Antibody Fv design against an HPr domain-containing protein from Lachnospiraceae

Target sequence: MKYTIILNSVEDAYSFVDKVEKYDCDVELISGRFHIDAKSLLGVLAMGIRKKMLMLVQDMPCEEIRSDLQRFIA

Starting heavy and light chains, each numbered sequentially: VH: QVQLQQSGAEVMKPGASVKISCKGTGYTSRNFPIEWVKQRPGHGLERIGEIISKFDYTNYNEKFRGKATFTADKSSKTAYMQLSSLTSEDSAVYYCARFEYNGIEGAYWGQGTSVTVSS VL: DVLMTQTPLSLPVSLGDQASISCRSSQSLVDSNGNTQLEWYLQKPGQSPKLLIYKVSNRYSGVPDRFSGSGSGTDFTLKISRVEAEDLGVYYCFQVYSEPYTFGGGTKLEIK

The structures and binding effects described here were model predictions, and experiments might show otherwise.

Variant 1. Benchmarked against the starting design, our first baseline, light phenylalanine 94 to arginine ranked lower for predicted binding. This CDR-L3 ring had only grazed target Arg33, and the variant gave no reliable pose. Placing one positive charge near another may have been the difficulty.

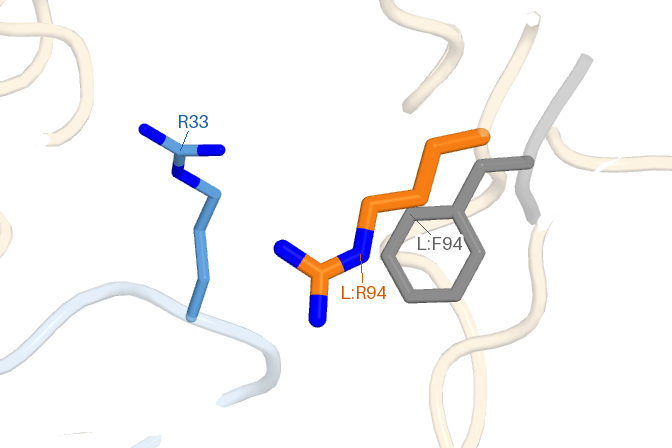
Light phenylalanine 94 to arginine near target Arg33, with the old side chain gray, the new one orange and the target blue. Only one of the repeated predictions is pictured each time, with dashes for its possible hydrogen bonds; some don't hold up in repeat predictions, and the text doesn't count them.

Variant 2. Heavy isoleucine 52 to phenylalanine, with light asparagine 33 to proline, was predicted to bind more strongly, and became the baseline. In CDR-H2, the broader ring kept isoleucine's contact with target His35 and also reached Glu28. In CDR-L1, proline traded a hydrogen bond to the target Met47 backbone for packing against Gly48 and Lys51. Heavy Arg30 also replaced heavy Asn31 as a partner for target Glu28. Added packing plausibly helped, but neither substitution could be credited alone.

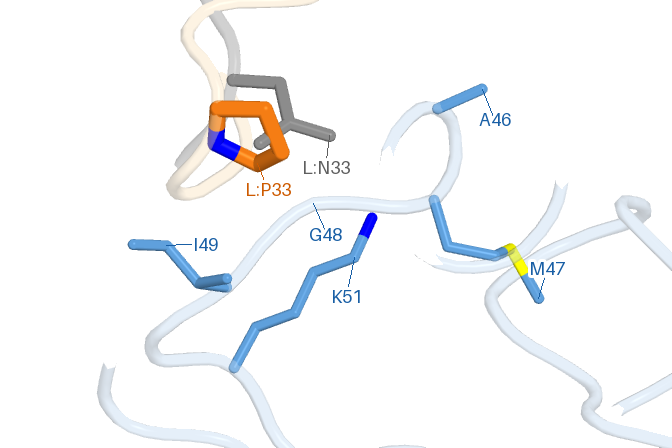
Light asparagine 33 to proline, with target Ala46, Met47, Gly48, Ile49 and Lys51.

Variant 3. Heavy phenylalanine 99 to threonine was expected to come out behind the baseline, and was dropped. Both side chains packed against target Arg33 from CDR-H3, but threonine lacks the aromatic face that suits an arginine. Heavy Arg30 also lost its bonds to target Glu28 and His35, suggesting a wider shift.

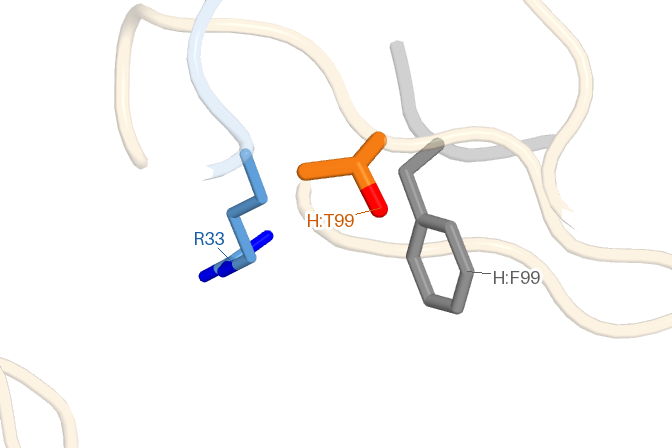
Heavy phenylalanine 99 to threonine, with target Arg33.

Variant 4. Following light valine 96 to leucine, the target was predicted to be bound about as well as before, so valine stayed. Valine had nestled against target Gly32 and Arg33 from CDR-L3, whereas leucine only brushed Arg33. The longer side chain apparently offered no advantage.

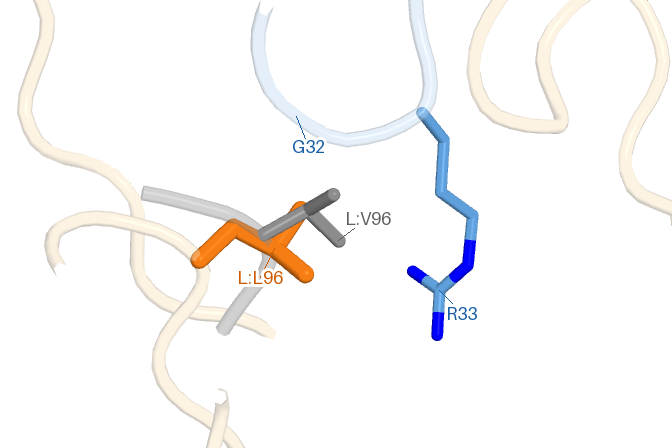
Light valine 96 to leucine, with target Gly32 and Arg33.

Variant 5. Against the baseline, light tyrosine 101 to leucine ranked higher for predicted binding, and was carried forward. This CDR-L3 position gave up a hydrogen bond to the target Gly32 backbone but now packed against both Gly32 and Arg33. Although heavy Glu35 lost its salt bridge to target Arg33, the backbones of light Val96 and heavy Asn102 gained hydrogen bonds to that residue. The smaller side chain may have let the target loop settle more closely.

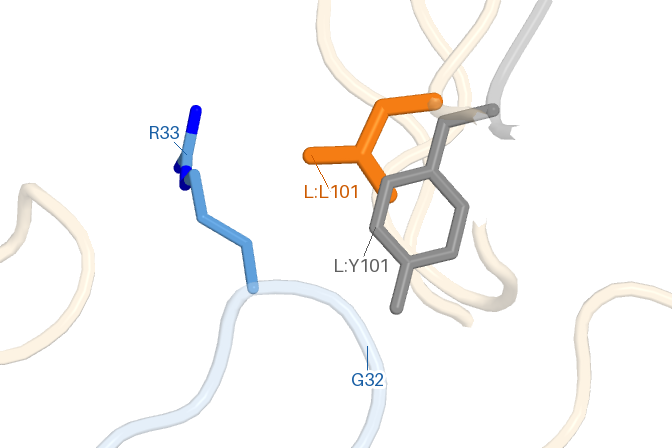
Light tyrosine 101 to leucine, with target Gly32 and Arg33.

Variant 6. Light valine 96 to phenylalanine gave a weaker predicted binder, and was set aside. The ring packed against target Arg33 and Phe34, but the backbone hydrogen bonds to Arg33 from this position and from heavy Asn102 disappeared. Leucine had been tolerated on the earlier baseline, so an aromatic ring was perhaps simply too bulky.

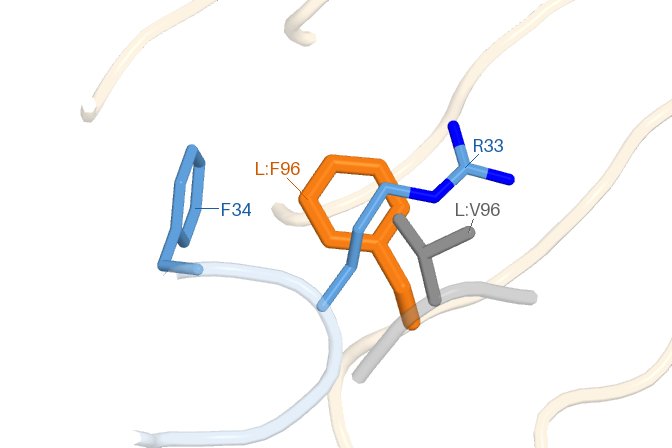
Light valine 96 to phenylalanine, with target Arg33 and Phe34.

Variant 7. Light threonine 36 to asparagine was expected to finish roughly level with the baseline, which stood. Neither polar residue made a lasting target contact from this CDR-L1 position, consistent with the neutral result.

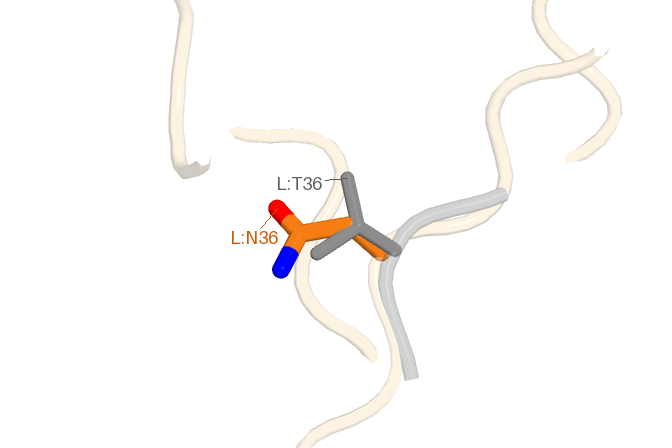
Light threonine 36 to asparagine, with no target residue near enough to draw.

Variant 8. After heavy glutamate 50 to serine and heavy aspartate 56 to asparagine, both in CDR-H2, predicted binding was far worse, and the pair was discarded. Asparagine removed a like-charge pairing with target Asp59, which would ordinarily help. The short serine, however, lost glutamate's hydrogen bond to target His35, and heavy Arg30 lost its bonds to target Glu28 and His35. Losing Glu50 seemed the likelier cause, though it was not tested alone.

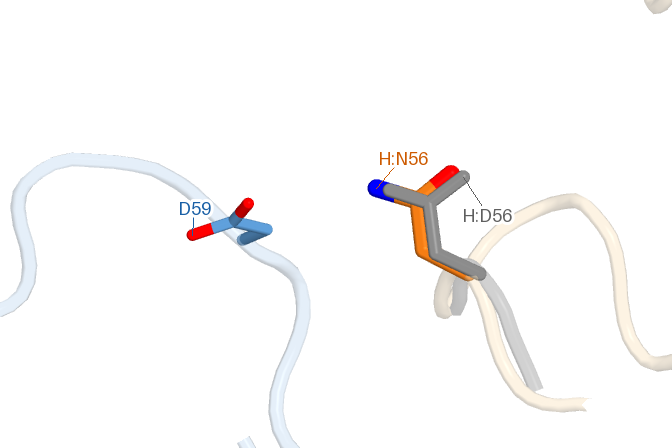
Heavy aspartate 56 to asparagine, with target Asp59.

Variant 9. Compared with the baseline, heavy arginine 30 to lysine with heavy phenylalanine 55 to isoleucine ranked far lower for predicted binding, and neither was kept. From CDR-H1, Arg30 had formed a salt bridge with target Glu28 and a hydrogen bond to the His35 backbone. From CDR-H2, Phe55 had covered target Asp26 through Glu28 and Leu56 through Gln58. No dependable pose emerged, so the contacts could not show which substitution mattered.

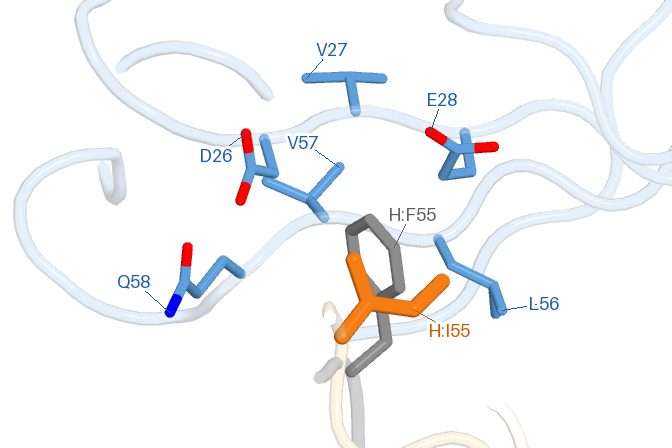
Heavy phenylalanine 55 to isoleucine, with target Asp26, Val27, Glu28, Leu56, Val57 and Gln58.

Variant 10. Heavy phenylalanine 55 to leucine made a stronger predicted binder, and became the baseline. Leucine covered less of the patch, retaining target Asp26, Leu56 and Gln58, while light Ser32 gained contact with target Lys51. The contacts did not clearly explain the gain, but a ring was evidently unnecessary. The preceding loss might therefore have come from the lysine, or from isoleucine's branching next to the backbone.

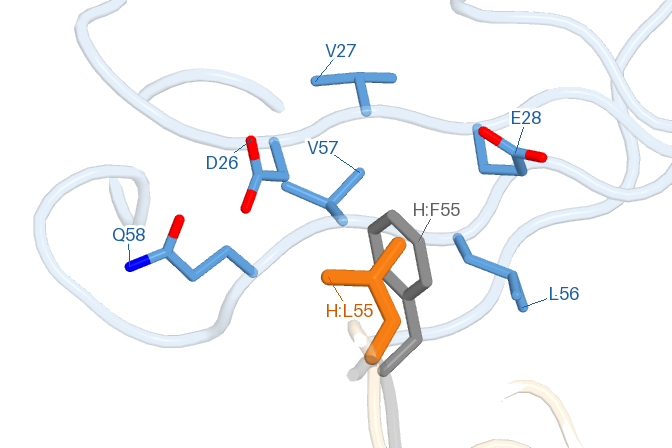
Heavy phenylalanine 55 to leucine, with target Asp26, Val27, Glu28, Leu56, Val57 and Gln58.

Variant 11. Heavy lysine 54 to arginine, with heavy glutamate 100 to glycine, was expected to fall far behind, leaving the baseline unchanged. In CDR-H2, arginine kept the salt bridge to target Asp26 but not lysine's packing against it. In CDR-H3, where glutamate had made no stable contact, glycine's backbone hydrogen-bonded to target Arg33, while heavy Asn102 lost its hydrogen bonds there. Glycine may have loosened the loop, although the two effects were not separated.

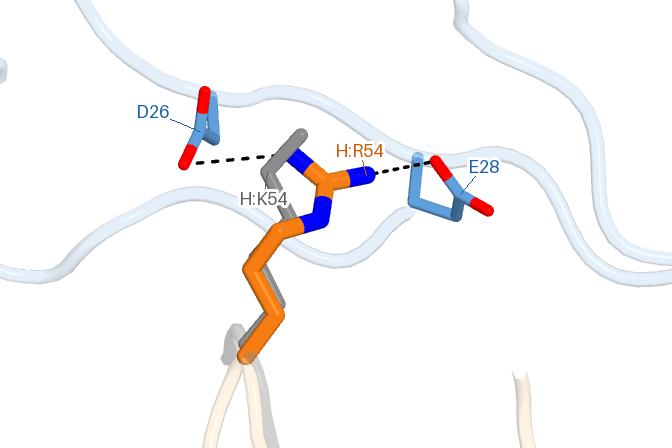
Heavy lysine 54 to arginine, with target Asp26 and Glu28.

Variant 12. With light serine 98 to glycine, the target was predicted to be bound far less well, so serine remained. It had only skimmed target Gly32, yet its replacement lost that contact and the backbone hydrogen bond between light Val96 and target Arg33. Serine probably mattered more for the shape of CDR-L3 than for its own contact.

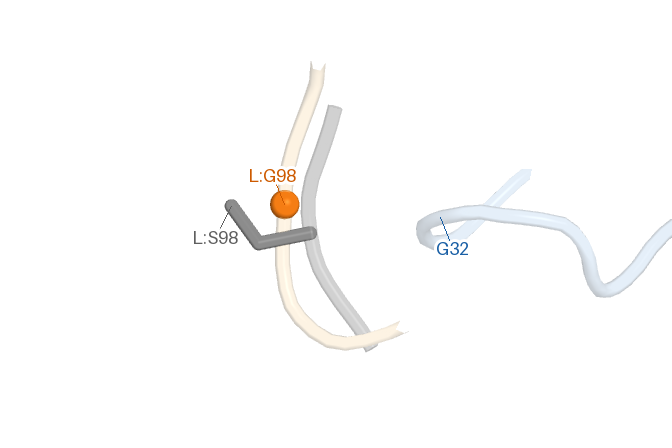
Light serine 98 to glycine, with target Gly32.

Variant 13. Measured against the baseline by prediction, heavy proline 33 to histidine with heavy alanine 107 to methionine ranked far lower for binding, and was not retained. In CDR-H1, histidine packed against target His35, as proline had. In CDR-H3, methionine just reached target Arg33, where alanine had made no consistent contact. Heavy Glu35 regained its salt bridge to Arg33, but heavy Asn102 lost its hold on target Arg33 and Phe34, which may have cost more.

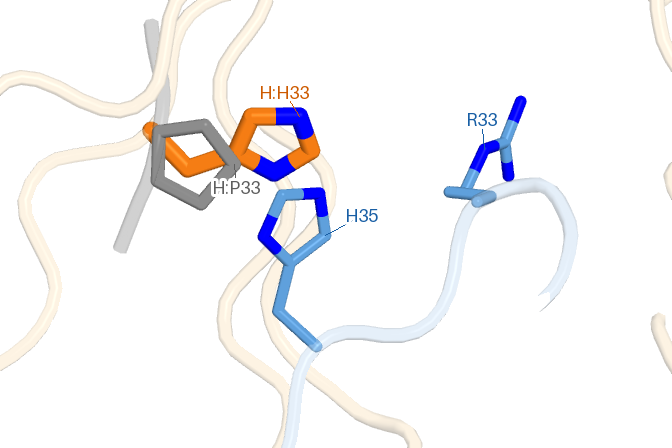
Heavy proline 33 to histidine, with target Arg33 and His35.

Variant 14. Heavy proline 33 to histidine alone gave a far weaker predicted binder, and proline stayed. Contact with target His35 persisted, but heavy Lys54 switched its salt bridge from target Asp26 to Glu28, and heavy Asn102 again lost its hydrogen bonds to target Arg33. Histidine was thus sufficient for a large loss, perhaps because compact, rigid proline seated the interface better.

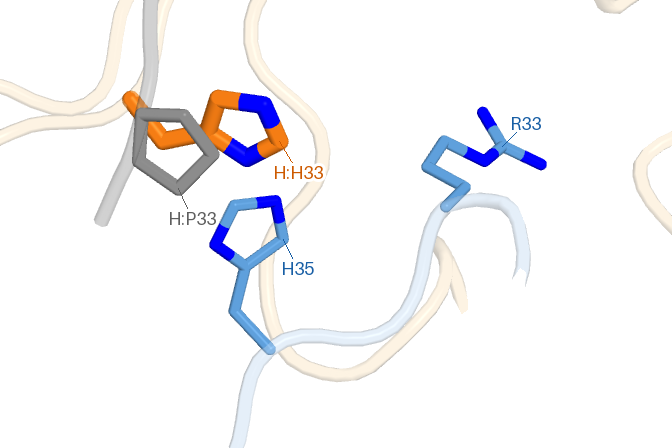
Heavy proline 33 to histidine, with target Arg33 and His35.

Variant 15. Heavy tyrosine 101 to phenylalanine, with heavy alanine 107 to methionine, was expected to trail the baseline by a wide margin, and was dropped. Tyrosine had lightly touched target Phe34, whereas both new CDR-H3 side chains only grazed target Arg33. Heavy Glu35 lost its packing against that arginine, and heavy Asn102 its hydrogen bonds. Either the missing hydroxyl or methionine's bulk could have disturbed the loop.

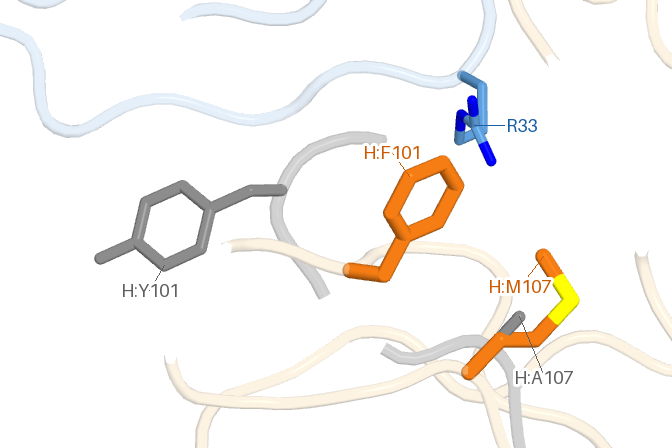
Heavy tyrosine 101 to phenylalanine and heavy alanine 107 to methionine near target Arg33, with the old binder overlaid on the new pose.

The best design was variant 10, which carried heavy Phe52 and Leu55 with light Pro33 and Leu101. It was predicted to bind far better than the start, with moderate confidence in its modelled interface.

Final sequences: VH: QVQLQQSGAEVMKPGASVKISCKGTGYTSRNFPIEWVKQRPGHGLERIGEIFSKLDYTNYNEKFRGKATFTADKSSKTAYMQLSSLTSEDSAVYYCARFEYNGIEGAYWGQGTSVTVSS VL: DVLMTQTPLSLPVSLGDQASISCRSSQSLVDSPGNTQLEWYLQKPGQSPKLLIYKVSNRYSGVPDRFSGSGSGTDFTLKISRVEAEDLGVYYCFQVYSEPLTFGGGTKLEIK

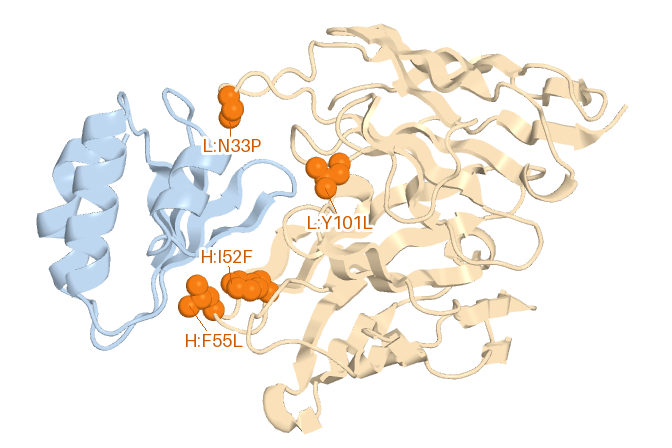
The whole final complex, with the target pale blue, the binder pale orange and the side chains that differ from the start as orange spheres.

So what did this target want? The predictions favored enclosing target Arg33, with an acidic partner at light Glu39, an aromatic ring at heavy Phe99, modest aliphatic side chains at light Val96 and Leu101, and hydrogen bonds from heavy Asn102 and the light Val96 backbone. Around target His35, they favored compact heavy Pro33, hydrogen-bonding Glu50 and aromatic Phe52. Along the neighboring target surface, heavy Lys54 supplied a positive charge for Asp26, while heavy Leu55 and Tyr57 packed against target Leu56. Light Asp31, Ser32 and Pro33 held the target loop around Gly48 and Lys51 through charge, hydrogen bonding and packing.

The predictions argued against arginine at light 94, a bulky ring at light 96, glycine at light 98, histidine at heavy 33 and threonine at heavy 99. Above all, they favored preserving the backbone hydrogen bonds to target Arg33, since new contacts elsewhere repeatedly failed to make up for their loss.